# Substitutions in a minibinder against a folate-pathway enzyme

The target is 2-amino-4-hydroxy-6-hydroxymethyldihydropteridine pyrophosphokinase, a bacterial enzyme of folate synthesis. The site lies mostly near its C-terminal end and combines strands, loops and short helical stretches.

Target sequence: MVICYLGLGSNLGNRRRNIKLAVKKIDTLKATRIIEKSKMFDFPSVGGPAGQRNYLNAALKIQTRLSASNLLKKLKKLEDELGRVKSVRFGPRVIDLDILLYGDKSIKTKDLTIPHSRLFCRDFVIKPLKEVL

Starting binder, 86 residues: SDDHMEVFKYAANIAYRKLGQVPKDEKILKKESVKEKIEEYIKKHGSDPKAKKLGKLAKKALKLAKSDKDNNKEIIRILKKMLKIL

The two are predicted to dock like this:
Amino acid sequence: MVICYLGLGSNLGNRRRNIKLAVKKIDTLKATRIIEKSKMFDFPSVGGPAGQRNYLNAALKIQTRLSASNLLKKLKKLEDELGRVKSVRFGPRVIDLDILLYGDKSIKTKDLTIPHSRLFCRDFVIKPLKEVL
Amino acid sequence: SDDHMEVFKYAANIAYRKLGQVPKDEKILKKESVKEKIEEYIKKHGSDPKAKKLGKLAKKALKLAKSDKDNNKEIIRILKKMLKIL
């Protein structure tokens, strides 16, 4: 069993509902249990045009027996299932799901970078994450 | 405060390089510049217990990042500890 931290973000549609549904779906993953959930935080987009939609961001502390690679695959499948309803090919996603930390491991593959490349330098990641650490 | 977050981000910038990563959307900082920023933070905030802890952890992260040893796990633990204190 490994303690992992996930990032969740939404900037399209009903952002709060999108995050709540993602949390529910993550709780149904094999060999995975949610330990703690952060509040949802509304963050203005940094460096974007004026009037750009804000992200609603949260973090989860989970316990899992899934490998980092298999966890990533399942999270990407959830992103597709949740976003499929919108049918927007090149637009913003209904939900973004990221692995922020996988235990105390450093992992760098073609598809996966842990610690997440934005984790330690972005307030919209840091603020929710510190609530569940 | 802003200064506490900034010292964390300096420590993280150097730590990411040791982890074999480049922080996305961030400049690569020289280790000497990061050392100076950490020392500046400590001098400015040295009487604040929170800042004392953060400064000590930032210095440790820098020391580990300069080492040739495989200490990635320890670096990640220090950054997590700093985050919890912020």
């Amino acid at each position: 069993m490994v303690i992992c931290y996930l990032g969740l973000g939404s900037n399209l549609g009903n952002r709060r509902r999108n995050i709540k549904l993602a949390v529910k779906k993550i709780d149904t993953l094999k060999a995975t249990r949610i330990i703690e959930k952060s509040k949802m935080f509304d963050f203005p987009s940094v460096g974007g045009p004026a009037g750009q939609r804000n992200y609603l961001n949260a973090a989860l502390k989970i316990q899992t027996r899934l490998s980092a690679s298999n966890l990533l695959k399942k999270l990407k499948k959830l992103e597709d299932e949740l976003g499929r309803v919108k049918s927007v090919r090149f637009g913003p996603r209904v939900i973004d799901l990221d692995i922020l930390l996988y235990g105390d491991k450093s992992i760098k593959t073609k598809d996966l970078t842990i610690p997440h490349s934005r984790l330690f330098c972005r307030d919209f990641v840091i603020k929710p994450l510190k609530e569940v650490l | 405060s802003d200064d506490h977050m900034e010292v964390f981000k300096y420590a993280a910038n150097i730590a990411y390089r040791k982890l074999g990563q480049v922080p996305k959307d961030e400049k690569i900082l020289k280790k000497e510049s990061v050392k100076e920023k950490i020392e500046e933070y400590i001098k400015k905030h040295g009487s604040d217990p929170k800042a004392k802890k953060l400064g000590k952890l930032a210095k440790k992260a820098l020391k580990l990042a300069k080492s040739d040893k495989d200490n990635n796990k320890e670096i990640i633990r220090i950054l997590k500890k700093m985050l919890k204190i912020l």

All structures and binding effects here are inferred by computation, not observed in experiments. Each round is compared with the reference, the best design so far, which at first is the starting binder. Every residue numbered above 100 belongs to the target, and the others discussed belong to the binder.

## Round 1: Y16L and I76Y

Would a variant with Y16L and I76Y be preferred for engaging the target? No, the reference is predicted to bind far better.

In the binder's first helix, Tyr16 hydrogen-bonds to the backbone of the target's His116 and lies against Ser117 and Phe120, whereas Leu16 retains only Phe120. In the fourth helix, Tyr76 reaches Phe120 but gives up Asp104, and the binder's Leu19 also loses Pro115. Either substitution could be responsible.

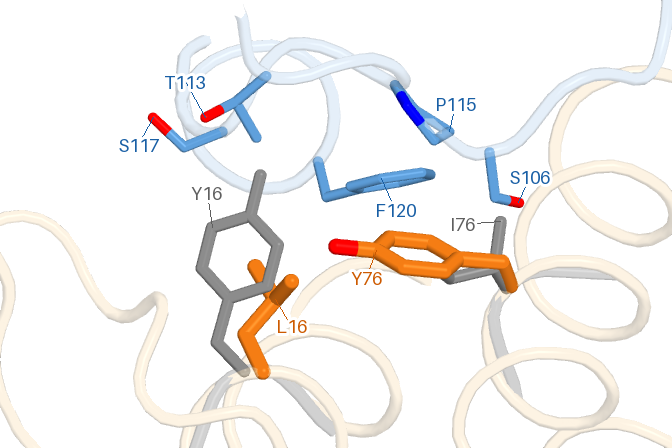
Y16L and I76Y near the target's Pro115 and Phe120, with the old binder laid onto the new pose; old side chains are gray, new ones orange and target residues blue. Dashes in these pictures mark polar contacts in a single prediction; some don't hold up in repeat predictions, and the text doesn't count them.

## Round 2: R77V

Assume R77V is introduced. Is binding predicted to drop? No, it stays about level.

Arg77, in the fourth helix, forms a salt bridge with the target's Asp104. Valine still touches that residue but cannot pair with its charge. The bridge seems dispensable, perhaps because the binder's Lys80 also pairs with Asp104.

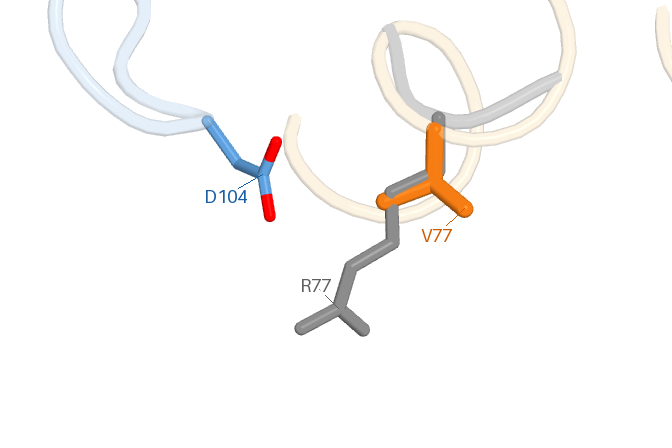
R77V beside the target's Asp104.

## Round 3: K24R

Would the K24R variant outcompete the reference for the target? Plausibly not; the prediction has them evenly matched.

The loop residue Lys24 has no steady target contact. Arginine brings its positive charge near the target's Arg118, an unfavorable pairing, while Ile76 picks up Lys105. Together these changes make little apparent difference.

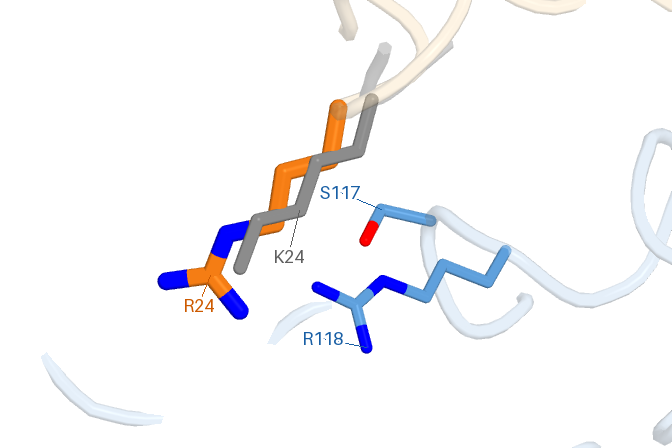
K24R with the target's Ser117 and Arg118.

## Round 4: Q21G and I76T

Should Q21G with I76T be considered a gain-of-binding variant? No, it is predicted to lose binding.

Gln21, in a loop, rests on the target's Thr113 and hydrogen-bonds to the Ile114 backbone, and glycine does neither. The smaller, more polar Thr76 keeps Asp104 but loses Ser106 and Pro115. Both substitutions thin the interface, so their costs cannot be separated.

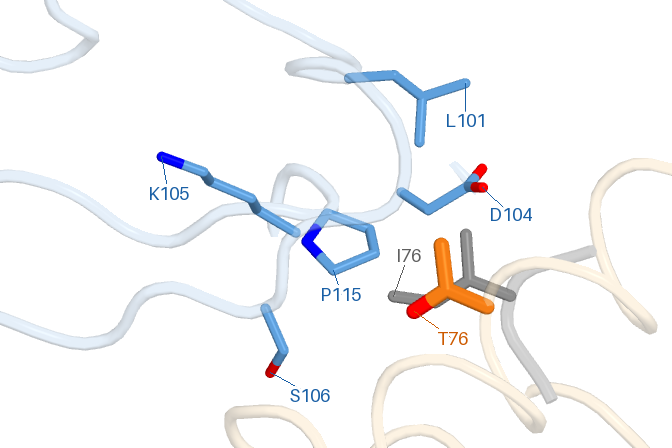
I76T with the target's Asp104, Ser106 and Pro115.

## Round 5: F8Y and Y16F

Would a variant with F8Y and Y16F be preferred over the reference? Yes, it is predicted to bind better.

Both first-helix positions stay aromatic. Tyr8 keeps the target's Ile126 but no longer touches Phe120. Phe16 gives up the His116 backbone bond and the Ser117 contact, and settles against Pro115 and Phe120, nonpolar rings that suit its own. Neither substitution can take sole credit, and both carry forward in the new reference.

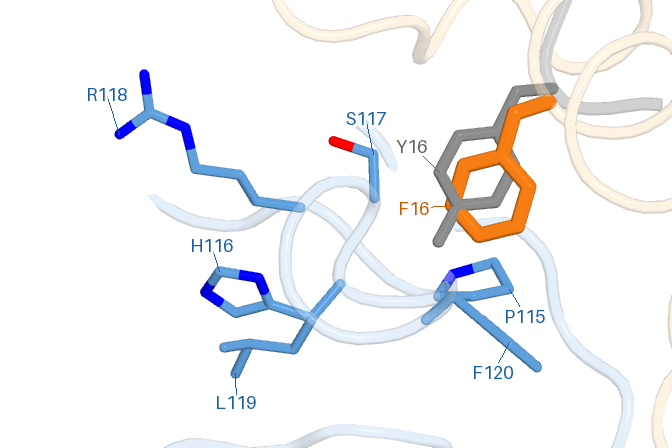
Y16F beside the target's stretch from Pro115 to Phe120.

## Round 6: L83R

Assume L83R is introduced. Is binding predicted to drop? Yes, sharply.

Leu83, in the fourth helix, sits against the target's Ile126 and Leu133. With arginine the model finds no reliable placement, so its contacts are uncertain. A likely reason for the loss is the cost of forcing a charge into a hydrophobic patch.

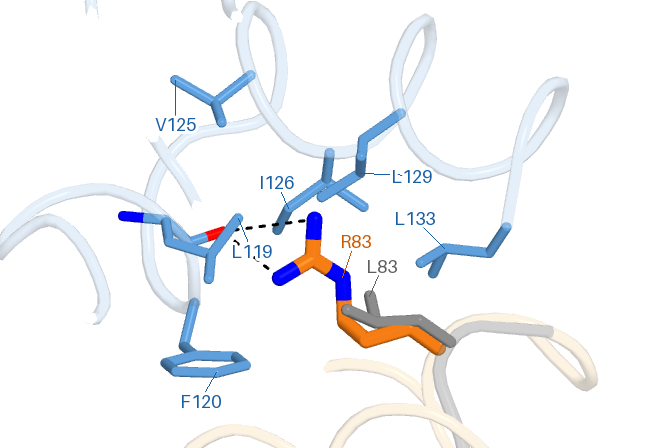
L83R with the target's Ile126, Leu129 and Leu133.

## Round 7: P23S

Would the P23S variant outcompete the reference? Plausibly not; their predicted binding is about equal.

The loop's Pro23 leans on the target's Ser117, while serine only grazes His116, Ser117 and Arg118. The binder's Glu26 trades its salt bridge with Arg122 for a hydrogen bond to Ser117, and Gln21 gains Pro115. The loop appears able to rearrange at little cost.

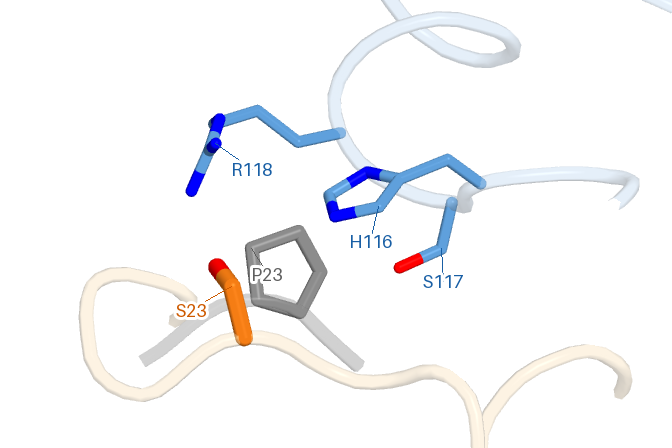
P23S near the target's His116, Ser117 and Arg118.

## Round 8: L19E

Should L19E be considered a gain-of-binding variant? No, a large loss is predicted.

Leu19, in the first helix, covers the target's Pro115. Glutamate leaves that ring and merely brushes Ser106 and Lys108. Elsewhere, Gln21 loses a hydrogen bond to Ser106 and Leu83 loses Ile126, despite new contacts from Glu26 and Asn72. A carboxylate is probably a poor partner for proline's nonpolar surface.

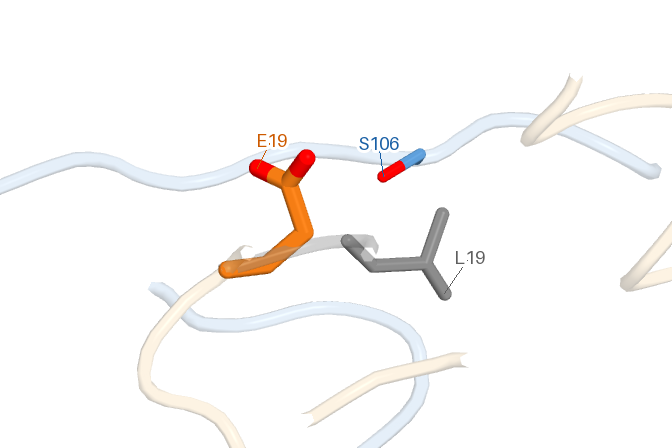
L19E near the target's Ser106, with the old binder laid onto the new pose.

## Round 9: F16Y and L86A

Would a variant with F16Y and L86A be preferred over the reference? No, neither is predicted to bind better.

Tyr16 keeps the target's Pro115 and Phe120 and adds Leu119. At the binder's C terminus, Ala86 preserves the hydrogen bond to Lys130, which comes from the binder's backbone. Either aromatic ring seems acceptable at 16. That hints that Tyr8 mattered in round 5, although L86A clouds the comparison.

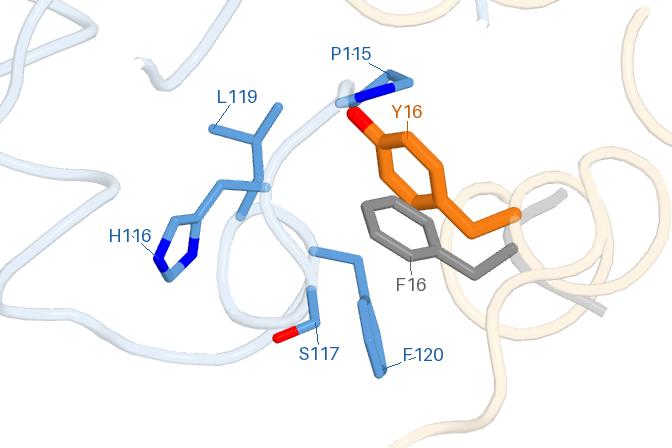
F16Y with the target's Pro115, Leu119 and Phe120.

## Round 10: K84R

Assume K84R is introduced. Is binding predicted to drop? No, it holds roughly steady.

Lys84, late in the fourth helix, lies against the target's Leu133, and so does arginine. Both offer a long aliphatic stem with a positive tip, which probably makes them interchangeable here.

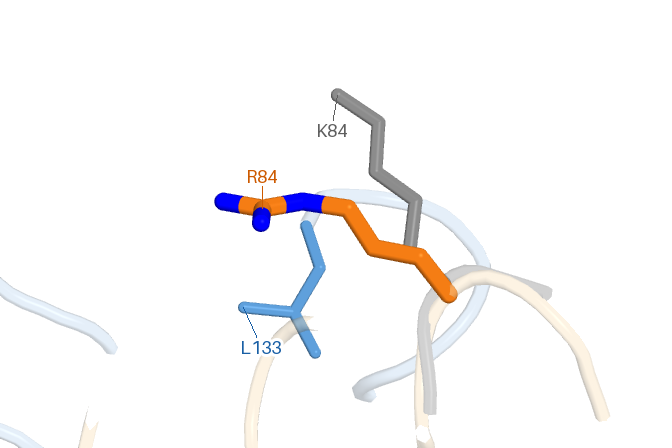
K84R beside the target's Leu133.

## Round 11: L83I

Would the L83I variant outcompete the reference? Yes, the prediction suggests it would.

Isoleucine keeps leucine's contacts with the target's Ile126 and Leu133 and adds Lys130. It is equally large and hydrophobic but branches closer to the backbone, a shape that may fit this patch more snugly. Ile83 joins Tyr8 and Phe16 in the reference.

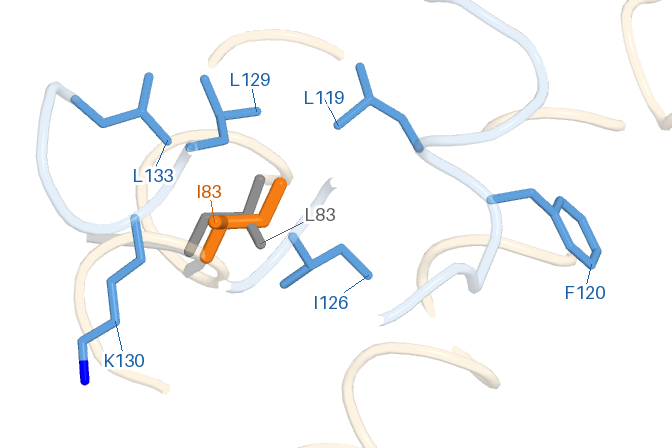
L83I with the target's Ile126, Lys130 and Leu133.

## Round 12: L86V

Should L86V be considered a gain-of-binding variant? No, its predicted effect is neutral.

Valine, like leucine and alanine, hydrogen-bonds through its backbone to the target's Lys130. The terminal side chain appears to matter little.

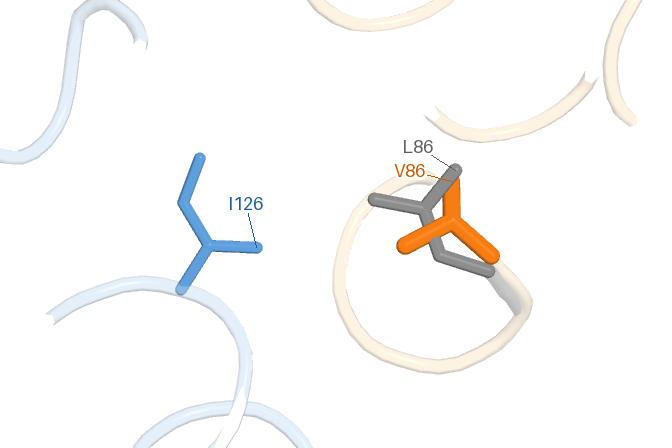
L86V with the target's Ile126.

## Round 13: Q21I

Would the Q21I variant be preferred over the reference? No, the two are expected to bind about equally.

Gln21 hydrogen-bonds to the target's Ser106 and the Ile114 backbone, and touches Thr113. Isoleucine forfeits those bonds but spreads across Thr113, Pro115 and Ser117. Nonpolar contact seems to compensate for the polar contact lost.

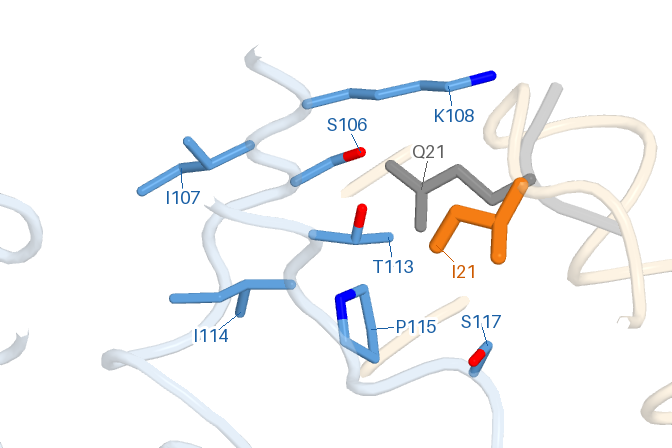
Q21I among the target's Ser106, Thr113, Ile114, Pro115 and Ser117.

## Round 14: E26M

Assume E26M is introduced. Is binding predicted to drop? No, it is predicted to rise.

In the reference, the loop's Glu26 lies against the target's Phe120. Methionine keeps that contact with a flexible, uncharged side chain, probably a better match for an aromatic ring. The binder's Asp25 also gains Phe120 and a salt bridge with Arg122, while Asn13 loses Phe120. Met26 is carried into the reference.

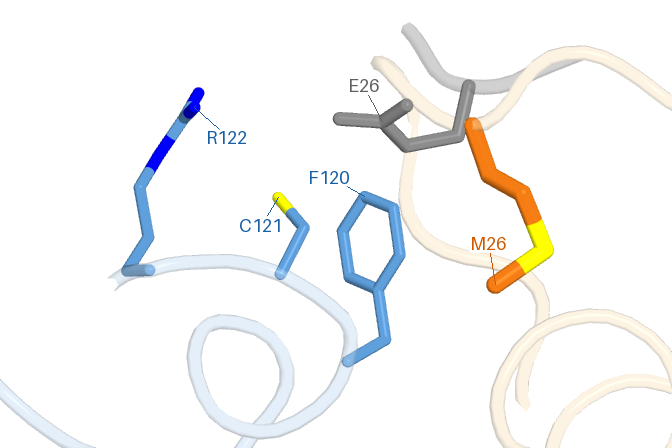
E26M with the target's Phe120, Cys121 and Arg122.

## Round 15: F16V and L19Q

Would a variant with F16V and L19Q outcompete the reference? No, it is predicted to lose by a wide margin.

Phe16 now spans the target's Pro115, Leu119 and Phe120, but valine reaches only Phe120. Gln19 replaces leucine's nonpolar contact on Pro115 with a hydrogen bond to its backbone, and touches Phe120. Pro23 and Asp25 both come off Phe120. Uncovering Pro115 is a plausible cause, though neither substitution is isolated.

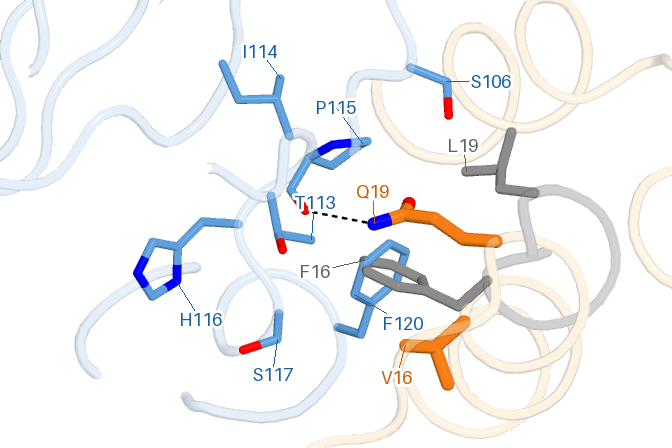
F16V and L19Q near the target's Pro115, Ser117 and Phe120.

## Round 16: L19E

Should L19E be considered a gain-of-binding variant now that Ile83 and Met26 are present? No, the predicted loss is again large.

Glutamate abandons the target's Pro115 and makes only glancing contact with Lys108. Phe16 loses Leu119, and Pro23 and Asp25 lose Phe120, although Met26 gains Cys121. Similar results in different backgrounds strengthen the case for a hydrophobic residue at 19.

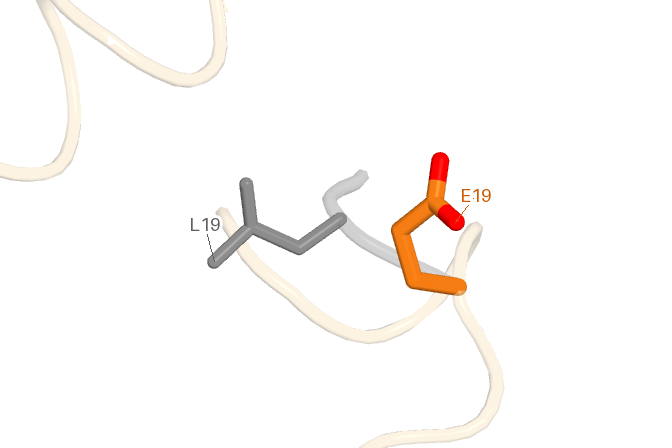
L19E, with the old binder laid onto the new pose and no target residue close enough to draw.

## Round 17: Y8L

Would the Y8L variant be preferred over the reference? No, the reference is predicted to bind much better.

Tyr8 touches the target's Ile126 and, in this reference, hydrogen-bonds to the Leu119 backbone. Leucine keeps only Ile126. Phe16 loses Pro115 and Leu119, and Phe120 exchanges its contact with Pro23 for Leu79 and Ile83. Tyrosine may help hold the first helix in place, though this substitution cannot separate the ring's role from the hydroxyl's.

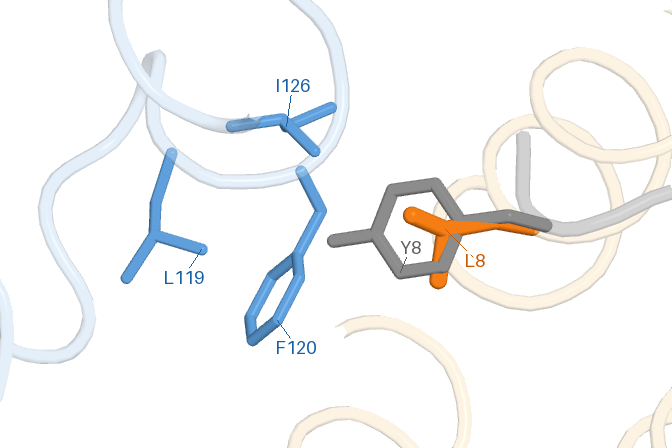
Y8L with the target's Leu119, Phe120 and Ile126.

## Round 18: I83V

Assume I83V is introduced. Is binding predicted to drop? No, it remains about the same.

Valine keeps the target's Lys130 and Leu133 and touches Leu129 instead of Ile126. It shares isoleucine's branching near the backbone, which suggests that shape matters more here than the missing carbon. The reference keeps Ile83.

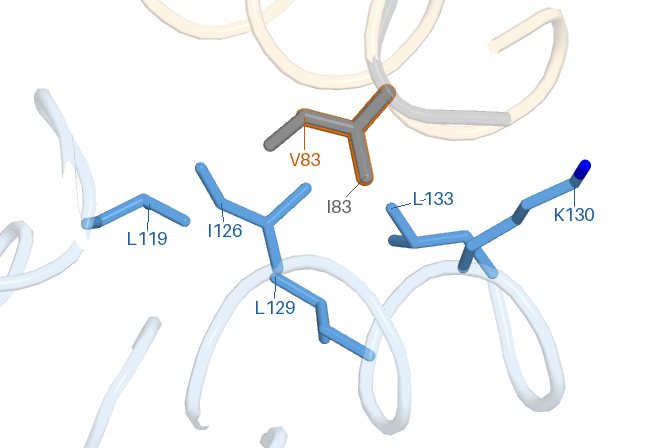
I83V with the target's Ile126, Leu129, Lys130 and Leu133.

## The final design

The best design is the one from round 14, carrying F8Y, Y16F, E26M and L83I. It is predicted to bind far better than the starting binder, and its interface is modelled with confidence.

Final sequence: SDDHMEVYKYAANIAFRKLGQVPKDMKILKKESVKEKIEEYIKKHGSDPKAKKLGKLAKKALKLAKSDKDNNKEIIRILKKMIKIL

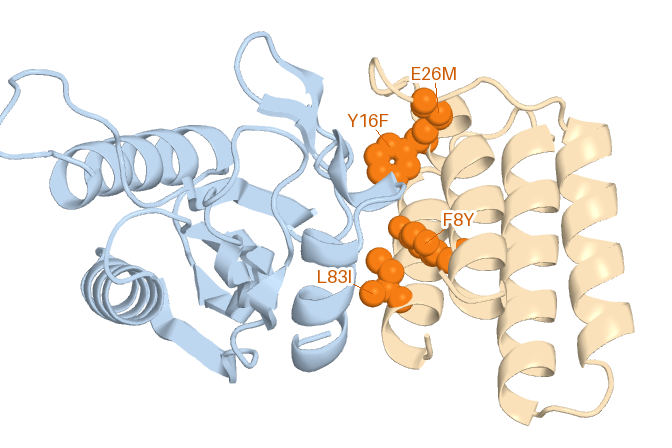
The whole final complex, with the target pale blue, the binder pale orange and side chains that differ from the start as orange spheres.

## What this target wants from a binder

The predictions favor hydrophobic cover over the target's Pro115, Phe120, Ile126 and Leu133. In the binder's first helix, that means leucine at 19 on Pro115, an aromatic ring at 16 spanning Pro115 and Phe120, and tyrosine at 8, which meets Ile126 and hydrogen-bonds to the Leu119 backbone. Methionine is favored over glutamate at 26, beside Phe120. In the fourth helix, position 83 does best with isoleucine or valine against Lys130 and Leu133.

There is more freedom at 23, 24, 77, 84 and 86, where the replacements tried leave predicted binding about level, and position 21 accepts glutamine or isoleucine. Isoleucine is the cautious choice at 76, since both alternatives fare worse, though each comes with another substitution.

The predictions argue most clearly against glutamate at 19, arginine at 83 and leucine at 8. Smaller aliphatic residues at 16 also look risky, although they appear only in paired substitutions.